The starting design is a nanobody (VHH) that sits against a strand-rich face of pyridoxamine 5'-phosphate oxidase from Patulibacter.

Target sequence: MSTSLDGRPAELLTGVNFATVVTQDPDGRPHASVAWVHTDGTSVLLNSAEGRRWPRQLRDRGEALVVVRSEENPYEYVEIRARLVEDTHEGAREQIDELSHKYLGKDYPFLQPGEQRIRFGLAPTEVAHRGG

Starting nanobody: QVQLQESGGGLVQAGGSLRLSCVASGRTLSDDFTVWFRQAPGKERKFVAAIVIGVTFYAESVKGRFTISRDNAKNTVHLQMNSLKPEDTAVYYCHSQDVFRQDEYWGKGTQVTVSS

Predicted starting complex, target first:
């Protein structure tokens, strides 16, 4: 068990792989959402918009499970339990454009009128690499 | 066709144990989002425990008493229920969901009755 985002776990987060973000409602039931992901080597970096379930649930509990499966090897994945440490609108538009360049090769093309993006940083509390 | 079948319910004295099983046919449970729910007569269905890939989640009322697990060789998810209480009496349902395809499957339920 590790809390470090280095080596292969970091490669999975920096590569073009999709995250499953698992958040919980008040009675503890988990819900899963697919999201773009990145890392700066210290935190799991996510972006969302106001009004969605998983940002609300993440804020309510202050934690989430993030699972990133390799697109090259579907049996390889990393499980990251993480604590919410950054929640801000500052730089969120810039971040979603950066993520969009990673996944789509261009600035984020789906921003809706009135949409308010959110930048999340999550500090790992447990990192487990499987299948590698 | 995907089907879920629960088993292992029954009548047990308070303080006792039961082990529920959920067996899938038509798909593999190892990658699924599998949840146990329970429903007492006249009440809404409530979350009990879940296993998502390899990570477990529990309702507060059962934490420390119930353990959810997966046996990939038998394509089965289990719910080990220890220190049972009369308030655990309910029909227990197995639910499975494929996150990417949004397909959901329910079992028919198994009755658990805990006597004083």
């Amino acid at each position: 068990m590790s809390t470090s985002l280095d080596g292969r776990p970091a490669e999975l987060l920096t590569g073009v792989n999709f995250a499953t973000v698992v958040t919980q409602d008040p009675d503890g039931r988990p819900h899963a959402s697919v999201a773009w992901v990145h890392t700066d080597g210290t935190s799991v970096l996510l972006n969302s918009a106001e009004g969605r379930r998983w940002p609300r649930q993440l804020r309510d509990r202050g934690e989430a499970l993030v699972v990133v499966r390799s697109e090259e090897n579907p049996y390889e994945y990393v499980e990251i339990r993480a604590r919410l440490v950054e929640d801000t609108h500052e730089g969120a538009r810039e971040q979603i454009d950066e993520l969009s360049h990673k996944y789509l090769g261009k600035d984020y093309p789906f921003l809706q009128p009135g949409e308010q993006r959110i930048r999340f940083g999550l500090a790992p509390t447990e990192v487990a690499h499987r299948g590698g | 066709q995907v089907q879920l079948q629960e088993s292992g319910g029954g009548l047990v004295q308070a303080g006792g144990s039961l082990r529920l099983s959920c067996v899938a046919s038509g798909r593999t449970l190892s990658d699924d989002f599998t949840v146990w729910f329970r429903q007492a007569p006249g009440k809404e269905r409530k979350f009990v425990a879940a296993i998502v890939i390899g990570v477990t989640f529990y309702a507060e009322s059962v934490k420390g008493r119930f353990t959810i697990s997966r046996d990939n060789a038998k394509n089965t998810v289990h719910l080990q229920m220890n220190s049972l209480k009369p308030e655990d009496t309910a029909v227990y349902y197995c639910h499975s969901q494929d996150v990417f395809r949004q397909d959901e499957y329910w079992g028919k339920g198994t009755q658990v009755t805990v006597s004083s």

Numbering is sequential along each chain, rather than by an antibody scheme. The binder's Phe33, Phe47, Ala50, Val52 and Phe57 gather around target Pro30, while framework Phe37 meets target Arg29. In CDR1, Asp31 forms a salt bridge with target Arg69. In CDR2, Ile53 rests on target Val67 and Tyr77, and Val55 on target Leu65. CDR3 sets Val99 against target Ala32 and Phe100 against target Val34.

All structures and effects on binding here are computational predictions, not measurements. Each mutant carries substitutions in the binder and is compared with the template, the best design so far.

## Mutant 1

Does Phe57→Ser confer improved recognition of the target?

Result: No, predicted recognition worsens sharply. In the template, this CDR2 ring lies against target Val22, Gln24 and Pro30. The mutant has no reliable placement, probably because small, polar serine cannot cover that largely nonpolar patch.

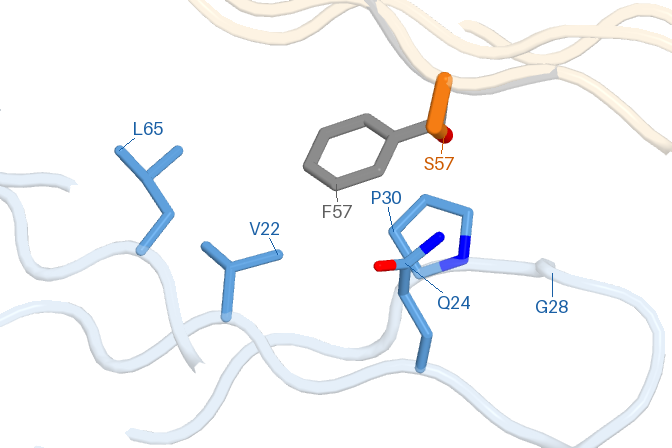
Phe57→Ser laid onto the template's pose near target Val22, Gln24 and Pro30, with the old side chain gray, the new one orange and target residues blue. Throughout, dashed lines are the polar contacts of just the one model drawn; the description keeps to bonds found in a majority of the models.

## Mutant 2

Would the binder bind better or worse after Val55→Ile?

Result: Neither; predicted binding is similar. Isoleucine keeps valine's contact with target Leu65 and also reaches target Glu79. The extra carbon seems to fit without adding much, so the template stays.

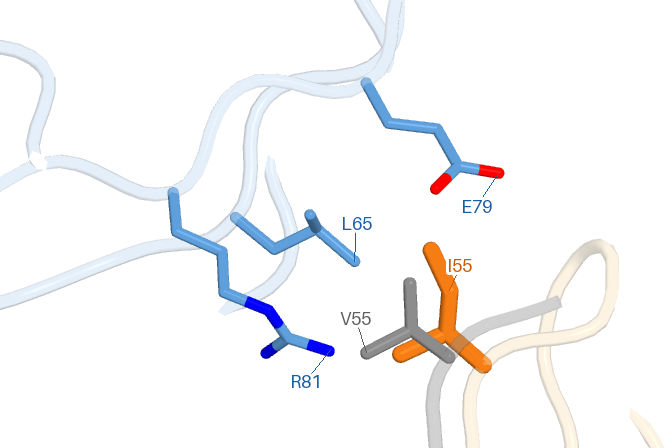
Val55→Ile beside target Leu65, Glu79 and Arg81.

## Mutant 3

Is Val55→Leu bad news for binding?

Result: Yes, very bad news in the prediction. Valine rests on target Leu65, but the leucine mutant cannot be placed with confidence. Valine and isoleucine branch next to the backbone and leucine one carbon farther out, so shape may matter more than hydrophobicity here.

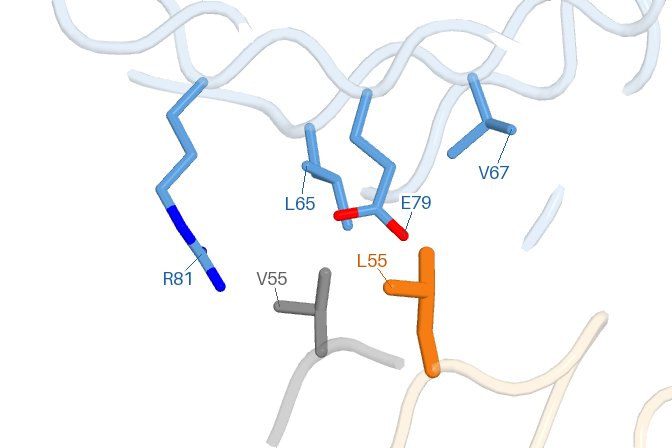
Val55→Leu beside target Leu65, Val67, Glu79 and Arg81.

## Mutant 4

Any binding penalty from Val55→Leu + Thr56→Pro?

Result: Yes, a predicted penalty. The template's Val55 meets target Leu65, while Thr56 only grazes target Arg81. The drop is smaller than with leucine alone, but the pose remains uncertain and offers no explanation.

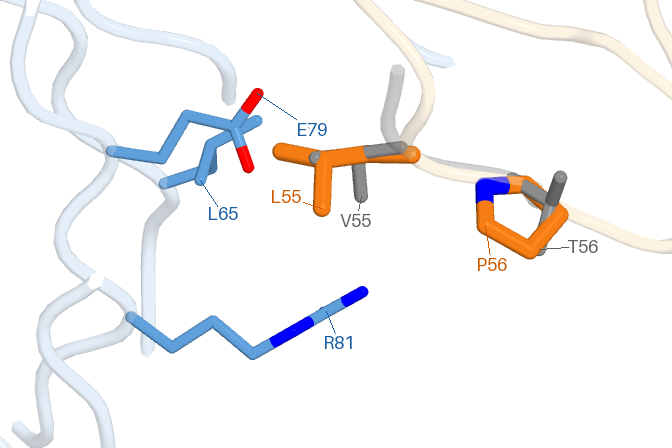
Val55→Leu + Thr56→Pro laid onto the template's pose near target Leu65, Glu79 and Arg81.

## Mutant 5

Does Val99→Pro cost us anything in binding?

Result: No cost; modelled binding holds. Both residues rest on target Ala32, so proline's compact nonpolar ring apparently does the same job in CDR3. The template keeps valine.

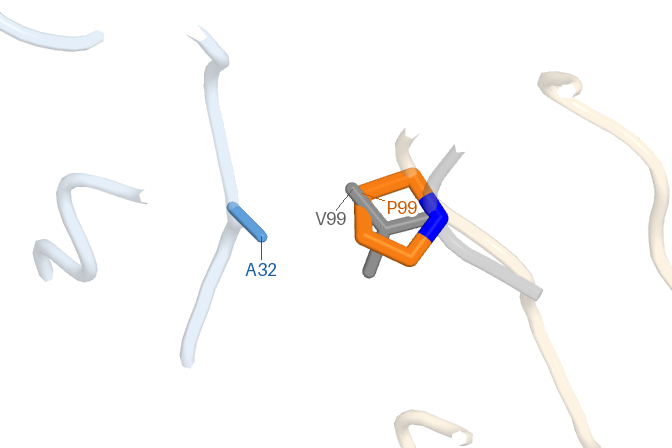
Val99→Pro beside target Ala32.

## Mutant 6

Where does Asp31→Glu + Val55→Asp stand relative to the template?

Result: Far behind in predicted binding, with no dependable pose. The template's Asp31 pairs with target Arg69, and its Val55 touches target Leu65. Glutamate lengthens the salt-bridging side chain, while aspartate brings negative charge near target Leu65 and Glu79. Either could be responsible.

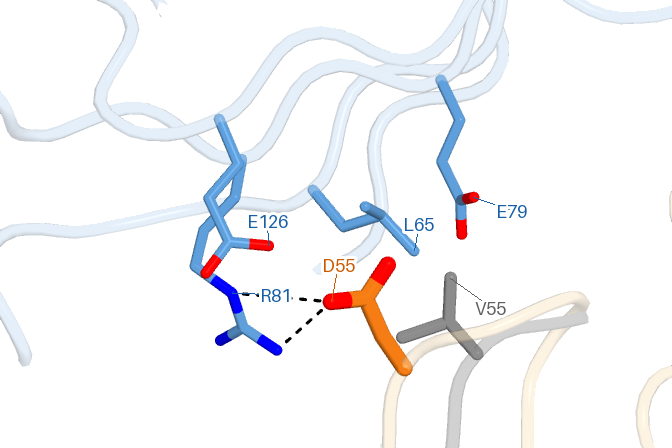
Val55→Asp beside target Leu65, Glu79, Arg81 and Glu126.

## Mutant 7

Does Phe57→Asn improve recognition of the target?

Result: No, computed recognition is much poorer, and the binder finds no settled position. Asparagine is larger than serine, but its polar amide likely makes a poor replacement for a ring over target Val22, Gln24 and Pro30.

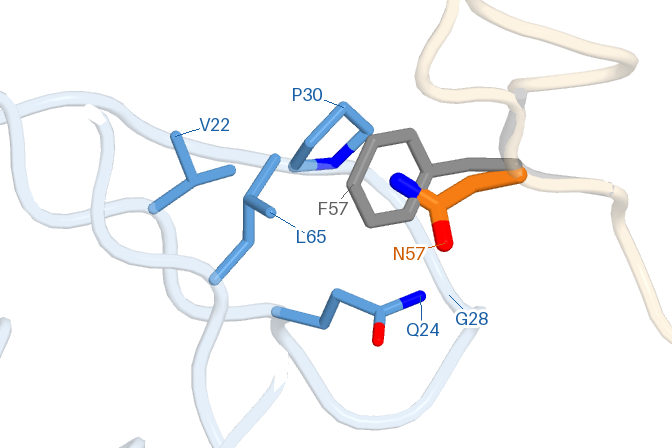
Phe57→Asn laid onto the template's pose near target Val22, Gln24 and Pro30.

## Mutant 8

Would the binder bind better or worse after Gly54→Ser?

Result: Better, by prediction. Glycine in this CDR2 position only brushes target Glu79, whereas serine hydrogen-bonds to it through both backbone and side chain. A small donor plausibly suits that carboxylate. This mutant becomes the template.

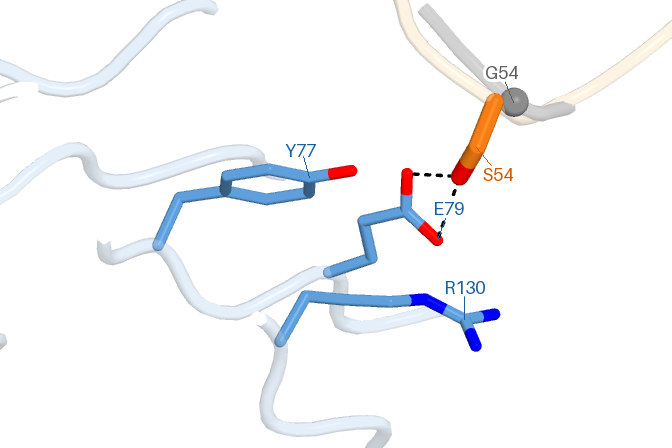
Gly54→Ser beside target Tyr77, Glu79 and Arg130.

## Mutant 9

With Ser54 in place, is Val99→Pro bad news for binding?

Result: Yes, predicted binding weakens. In this template, Val99 touches target Thr20 and hydrogen-bonds to it through the backbone. Proline, which has no backbone NH, meets target Ala32 instead. The binder's Phe100 shifts from target Arg69 to Val34, and its Val55 gains target Glu79. Losing the Thr20 bond may explain why a previously neutral substitution now hurts.

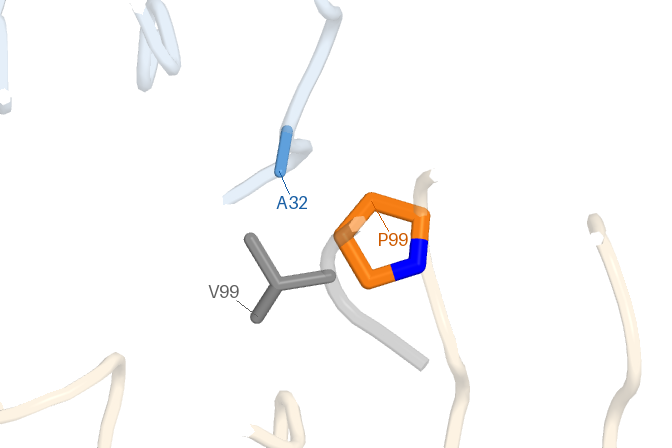
Val99→Pro beside target Ala32, with the old binder laid onto the new pose.

## Mutant 10

Any binding penalty from Phe57→Trp?

Result: Yes, a heavy predicted penalty. Phe57 sits on target Gln24 and Pro30 in this template, while the mutant has no trustworthy pose. Tryptophan is also aromatic, but its double ring may be too bulky.

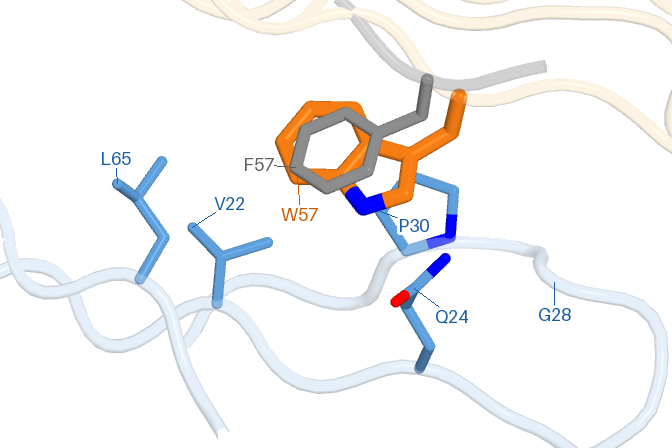
Phe57→Trp beside target Val22, Gln24 and Pro30.

## Mutant 11

Does Thr34→Met + Phe57→Trp cost us anything in binding?

Result: Yes, much of the predicted binding is lost. The binder's Thr34, in CDR1, has no lasting target contact, while Phe57 meets target Gln24 and Pro30. Placement is again unreliable, as with tryptophan alone, so methionine offers no evident rescue.

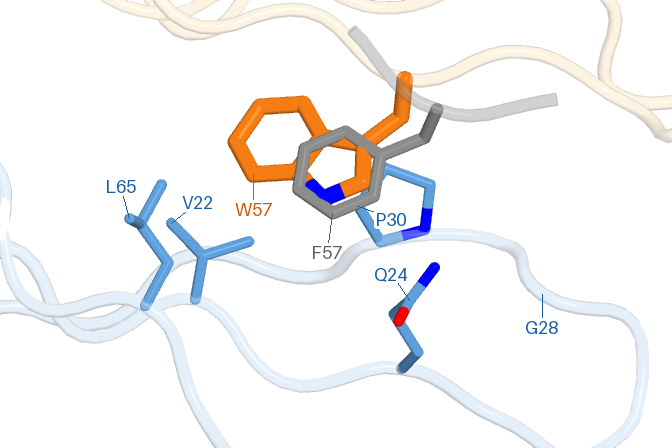
Phe57→Trp from the double mutant, beside target Val22, Gln24 and Pro30.

## Mutant 12

Where does Phe33→Leu stand relative to the template?

Result: Far ahead in predicted binding, and it becomes the template. This CDR1 leucine touches the same target residues as phenylalanine: Pro30, His31 and Ala32. Elsewhere, the binder's Ser54 trades its backbone bond to target Glu79 for a hydrogen bond to target Tyr77. Val55 gains target Glu79, Val99 gains target Ala32, and Phe100 leaves target Arg69. The smaller side chain may let the loops settle better, though the contacts alone do not explain so large a gain.

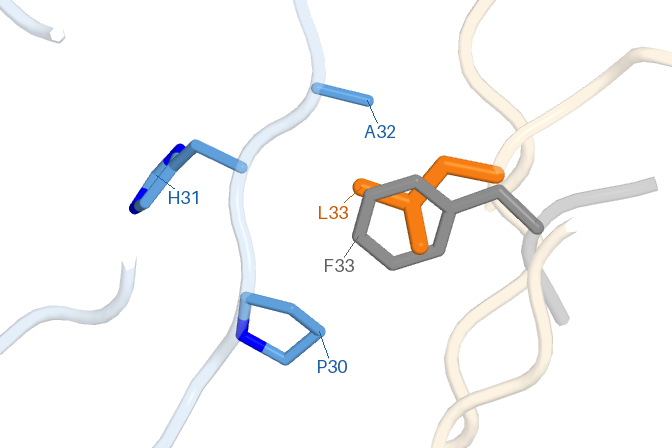
Phe33→Leu beside target Pro30, His31 and Ala32.

## Mutant 13

With Leu33 in place, does Phe57→Trp improve recognition?

Result: No, modelled recognition worsens greatly. Tryptophan keeps phenylalanine's contacts with target Val22, Gln24 and Pro30 and adds target Leu65. Touching more need not mean fitting better, and the larger ring may crowd the site.

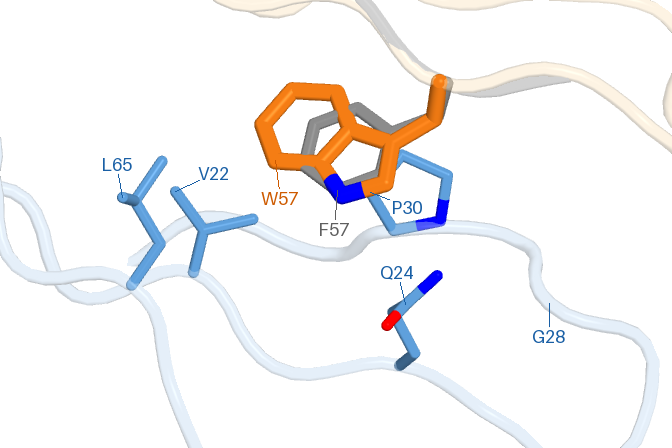
Phe57→Trp beside target Val22, Gln24, Pro30 and Leu65.

## Mutant 14

Would the binder bind better or worse after Val52→Pro?

Result: Much worse, the prediction suggests, with no convincing pose. Val52 only skims target Thr20 and Val22, so the damage may be indirect: proline restricts the backbone and could distort CDR2.

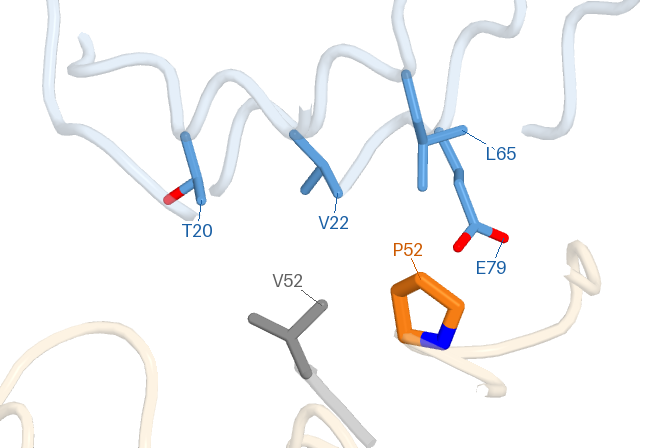
Val52→Pro beside target Thr20, Val22, Leu65 and Glu79.

## Mutant 15

Is Ser54→Gly + Phe57→Asp bad news for binding?

Result: Yes, predicted binding falls steeply and the placement becomes uncertain. Glycine removes the hydroxyl from a residue that hydrogen-bonds to target Tyr77 and Glu79. Aspartate puts a charge where a ring covered target Val22, Gln24 and Pro30. Both plausibly hurt, in unknown shares.

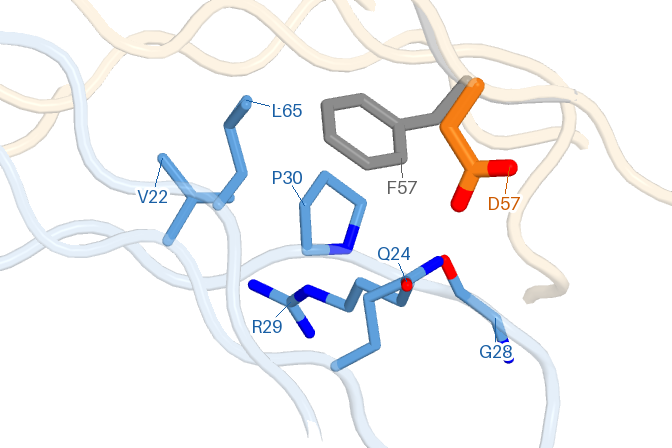
Phe57→Asp laid onto the template's pose near target Val22, Gln24 and Pro30.

## Mutant 16

Any binding penalty from Val55→Ile + Val99→Pro?

Result: None; it is a predicted bonus, and both substitutions enter the template. Ile55 retains valine's contacts with target Leu65 and Glu79. Where Val99 touched target Ala32 and Val34, Pro99 touches Ala32 and Ser33 and forms a backbone-to-backbone hydrogen bond with Val34. The binder's Gln97 also gains a hydrogen bond to the backbone of target Ala32.

Proline may hold CDR3 in register with this strand, and this time there is no bond to target Thr20 to lose. Neither substitution is tested alone on this template, however, so the credit belongs to the pair.

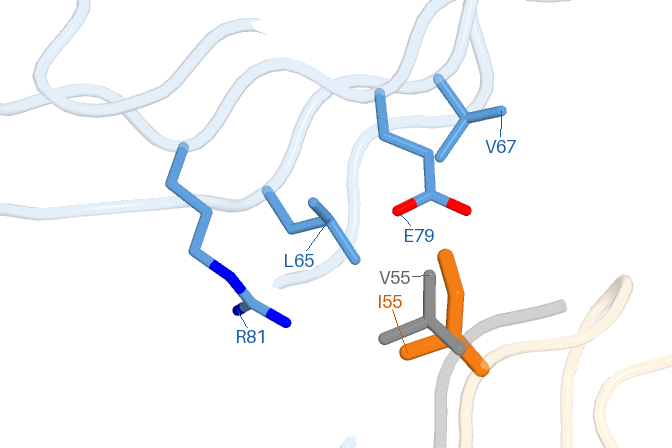
Val55→Ile beside target Leu65, Val67, Glu79 and Arg81.

## Mutant 17

Does Thr28→Ser + Phe57→Trp cost us anything in binding?

Result: Yes, computed binding declines. The binder's position 28, in CDR1, makes no persistent target contact with either side chain. Tryptophan keeps target Val22 and Pro30 but exchanges Gln24 for Leu65, while Pro99 gains contact with target Val34. Earlier mutants make tryptophan the likelier cause, though it is not isolated here.

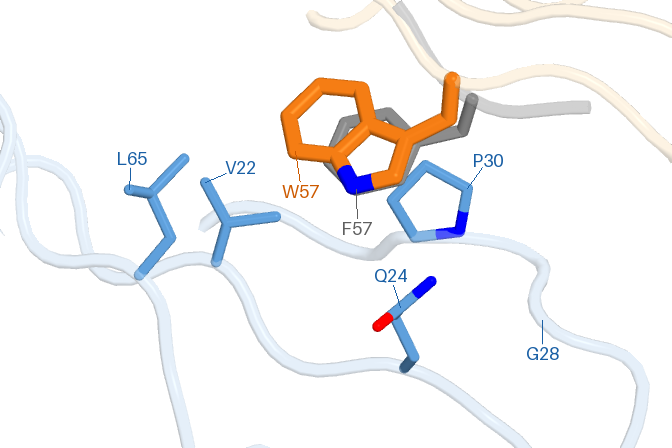
Phe57→Trp beside target Val22, Gln24, Pro30 and Leu65.

## Mutant 18

Where does Phe57→Trp + Gln97→Tyr stand relative to the template?

Result: Far behind in predicted binding. Tryptophan adds target Leu65 to phenylalanine's contacts, while Tyr97 hardly reaches target Ala32, whose backbone Gln97 bonded. The binder's Pro99 and Gln102 also lose their hydrogen bonds to the backbone of target Val34 and Ala32, respectively, although Ser54 regains one to target Glu79. Loosening of CDR3 may compound an oversized ring at 57.

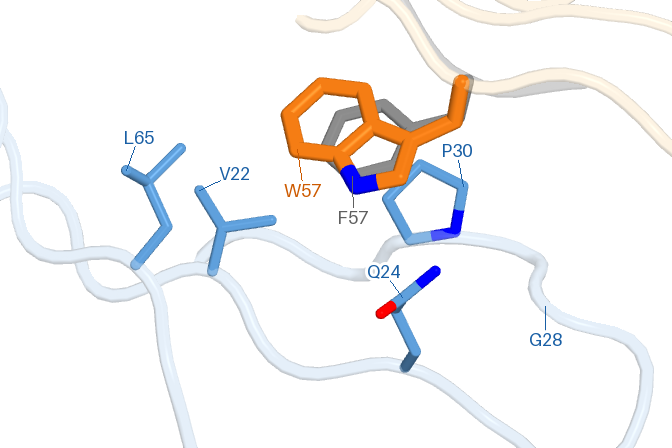
Phe57→Trp from the double mutant, beside target Val22, Gln24, Pro30 and Leu65.

## What this target wants

The best design is mutant 16, carrying Phe33→Leu + Gly54→Ser + Val55→Ile + Val99→Pro. Its interface is modelled with confidence, and its predicted binding is far better than that of the start.

Final nanobody: QVQLQESGGGLVQAGGSLRLSCVASGRTLSDDLTVWFRQAPGKERKFVAAIVISITFYAESVKGRFTISRDNAKNTVHLQMNSLKPEDTAVYYCHSQDPFRQDEYWGKGTQVTVSS

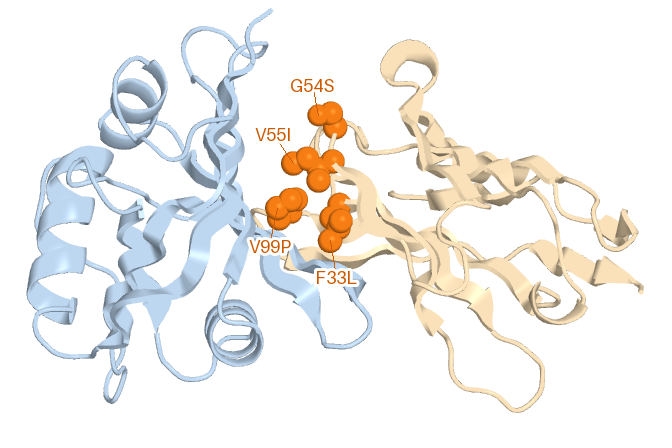
The whole final complex, with the target pale blue, the binder pale orange and side chains that differ from the start as orange spheres.

The predictions favor well-fitted nonpolar side chains around target Pro30: leucine at binder position 33 and phenylalanine at 57. Binder Phe37, Phe47 and Ala50 complete the cover of target Gly28 to Pro30, though they are never varied.

In CDR2, they favor serine at 54 for hydrogen bonding near target Tyr77 and Glu79, and isoleucine or valine at 55 against target Leu65. In CDR3, Pro99, Gln97 and Gln102 bond to the target backbone at Ala32 and Val34, but proline helps only in the company of Leu33, Ser54 and Ile55. The design also retains Asp31 opposite target Arg69, Ile53 on target Val67 and Tyr77, and Phe100 on target Val34.

The predictions argue against small polar residues or tryptophan at binder position 57, leucine at 55 and proline at 52. Aspartate at 55 or 57 and tyrosine at 97 also look unfavorable, although each appears only alongside another substitution.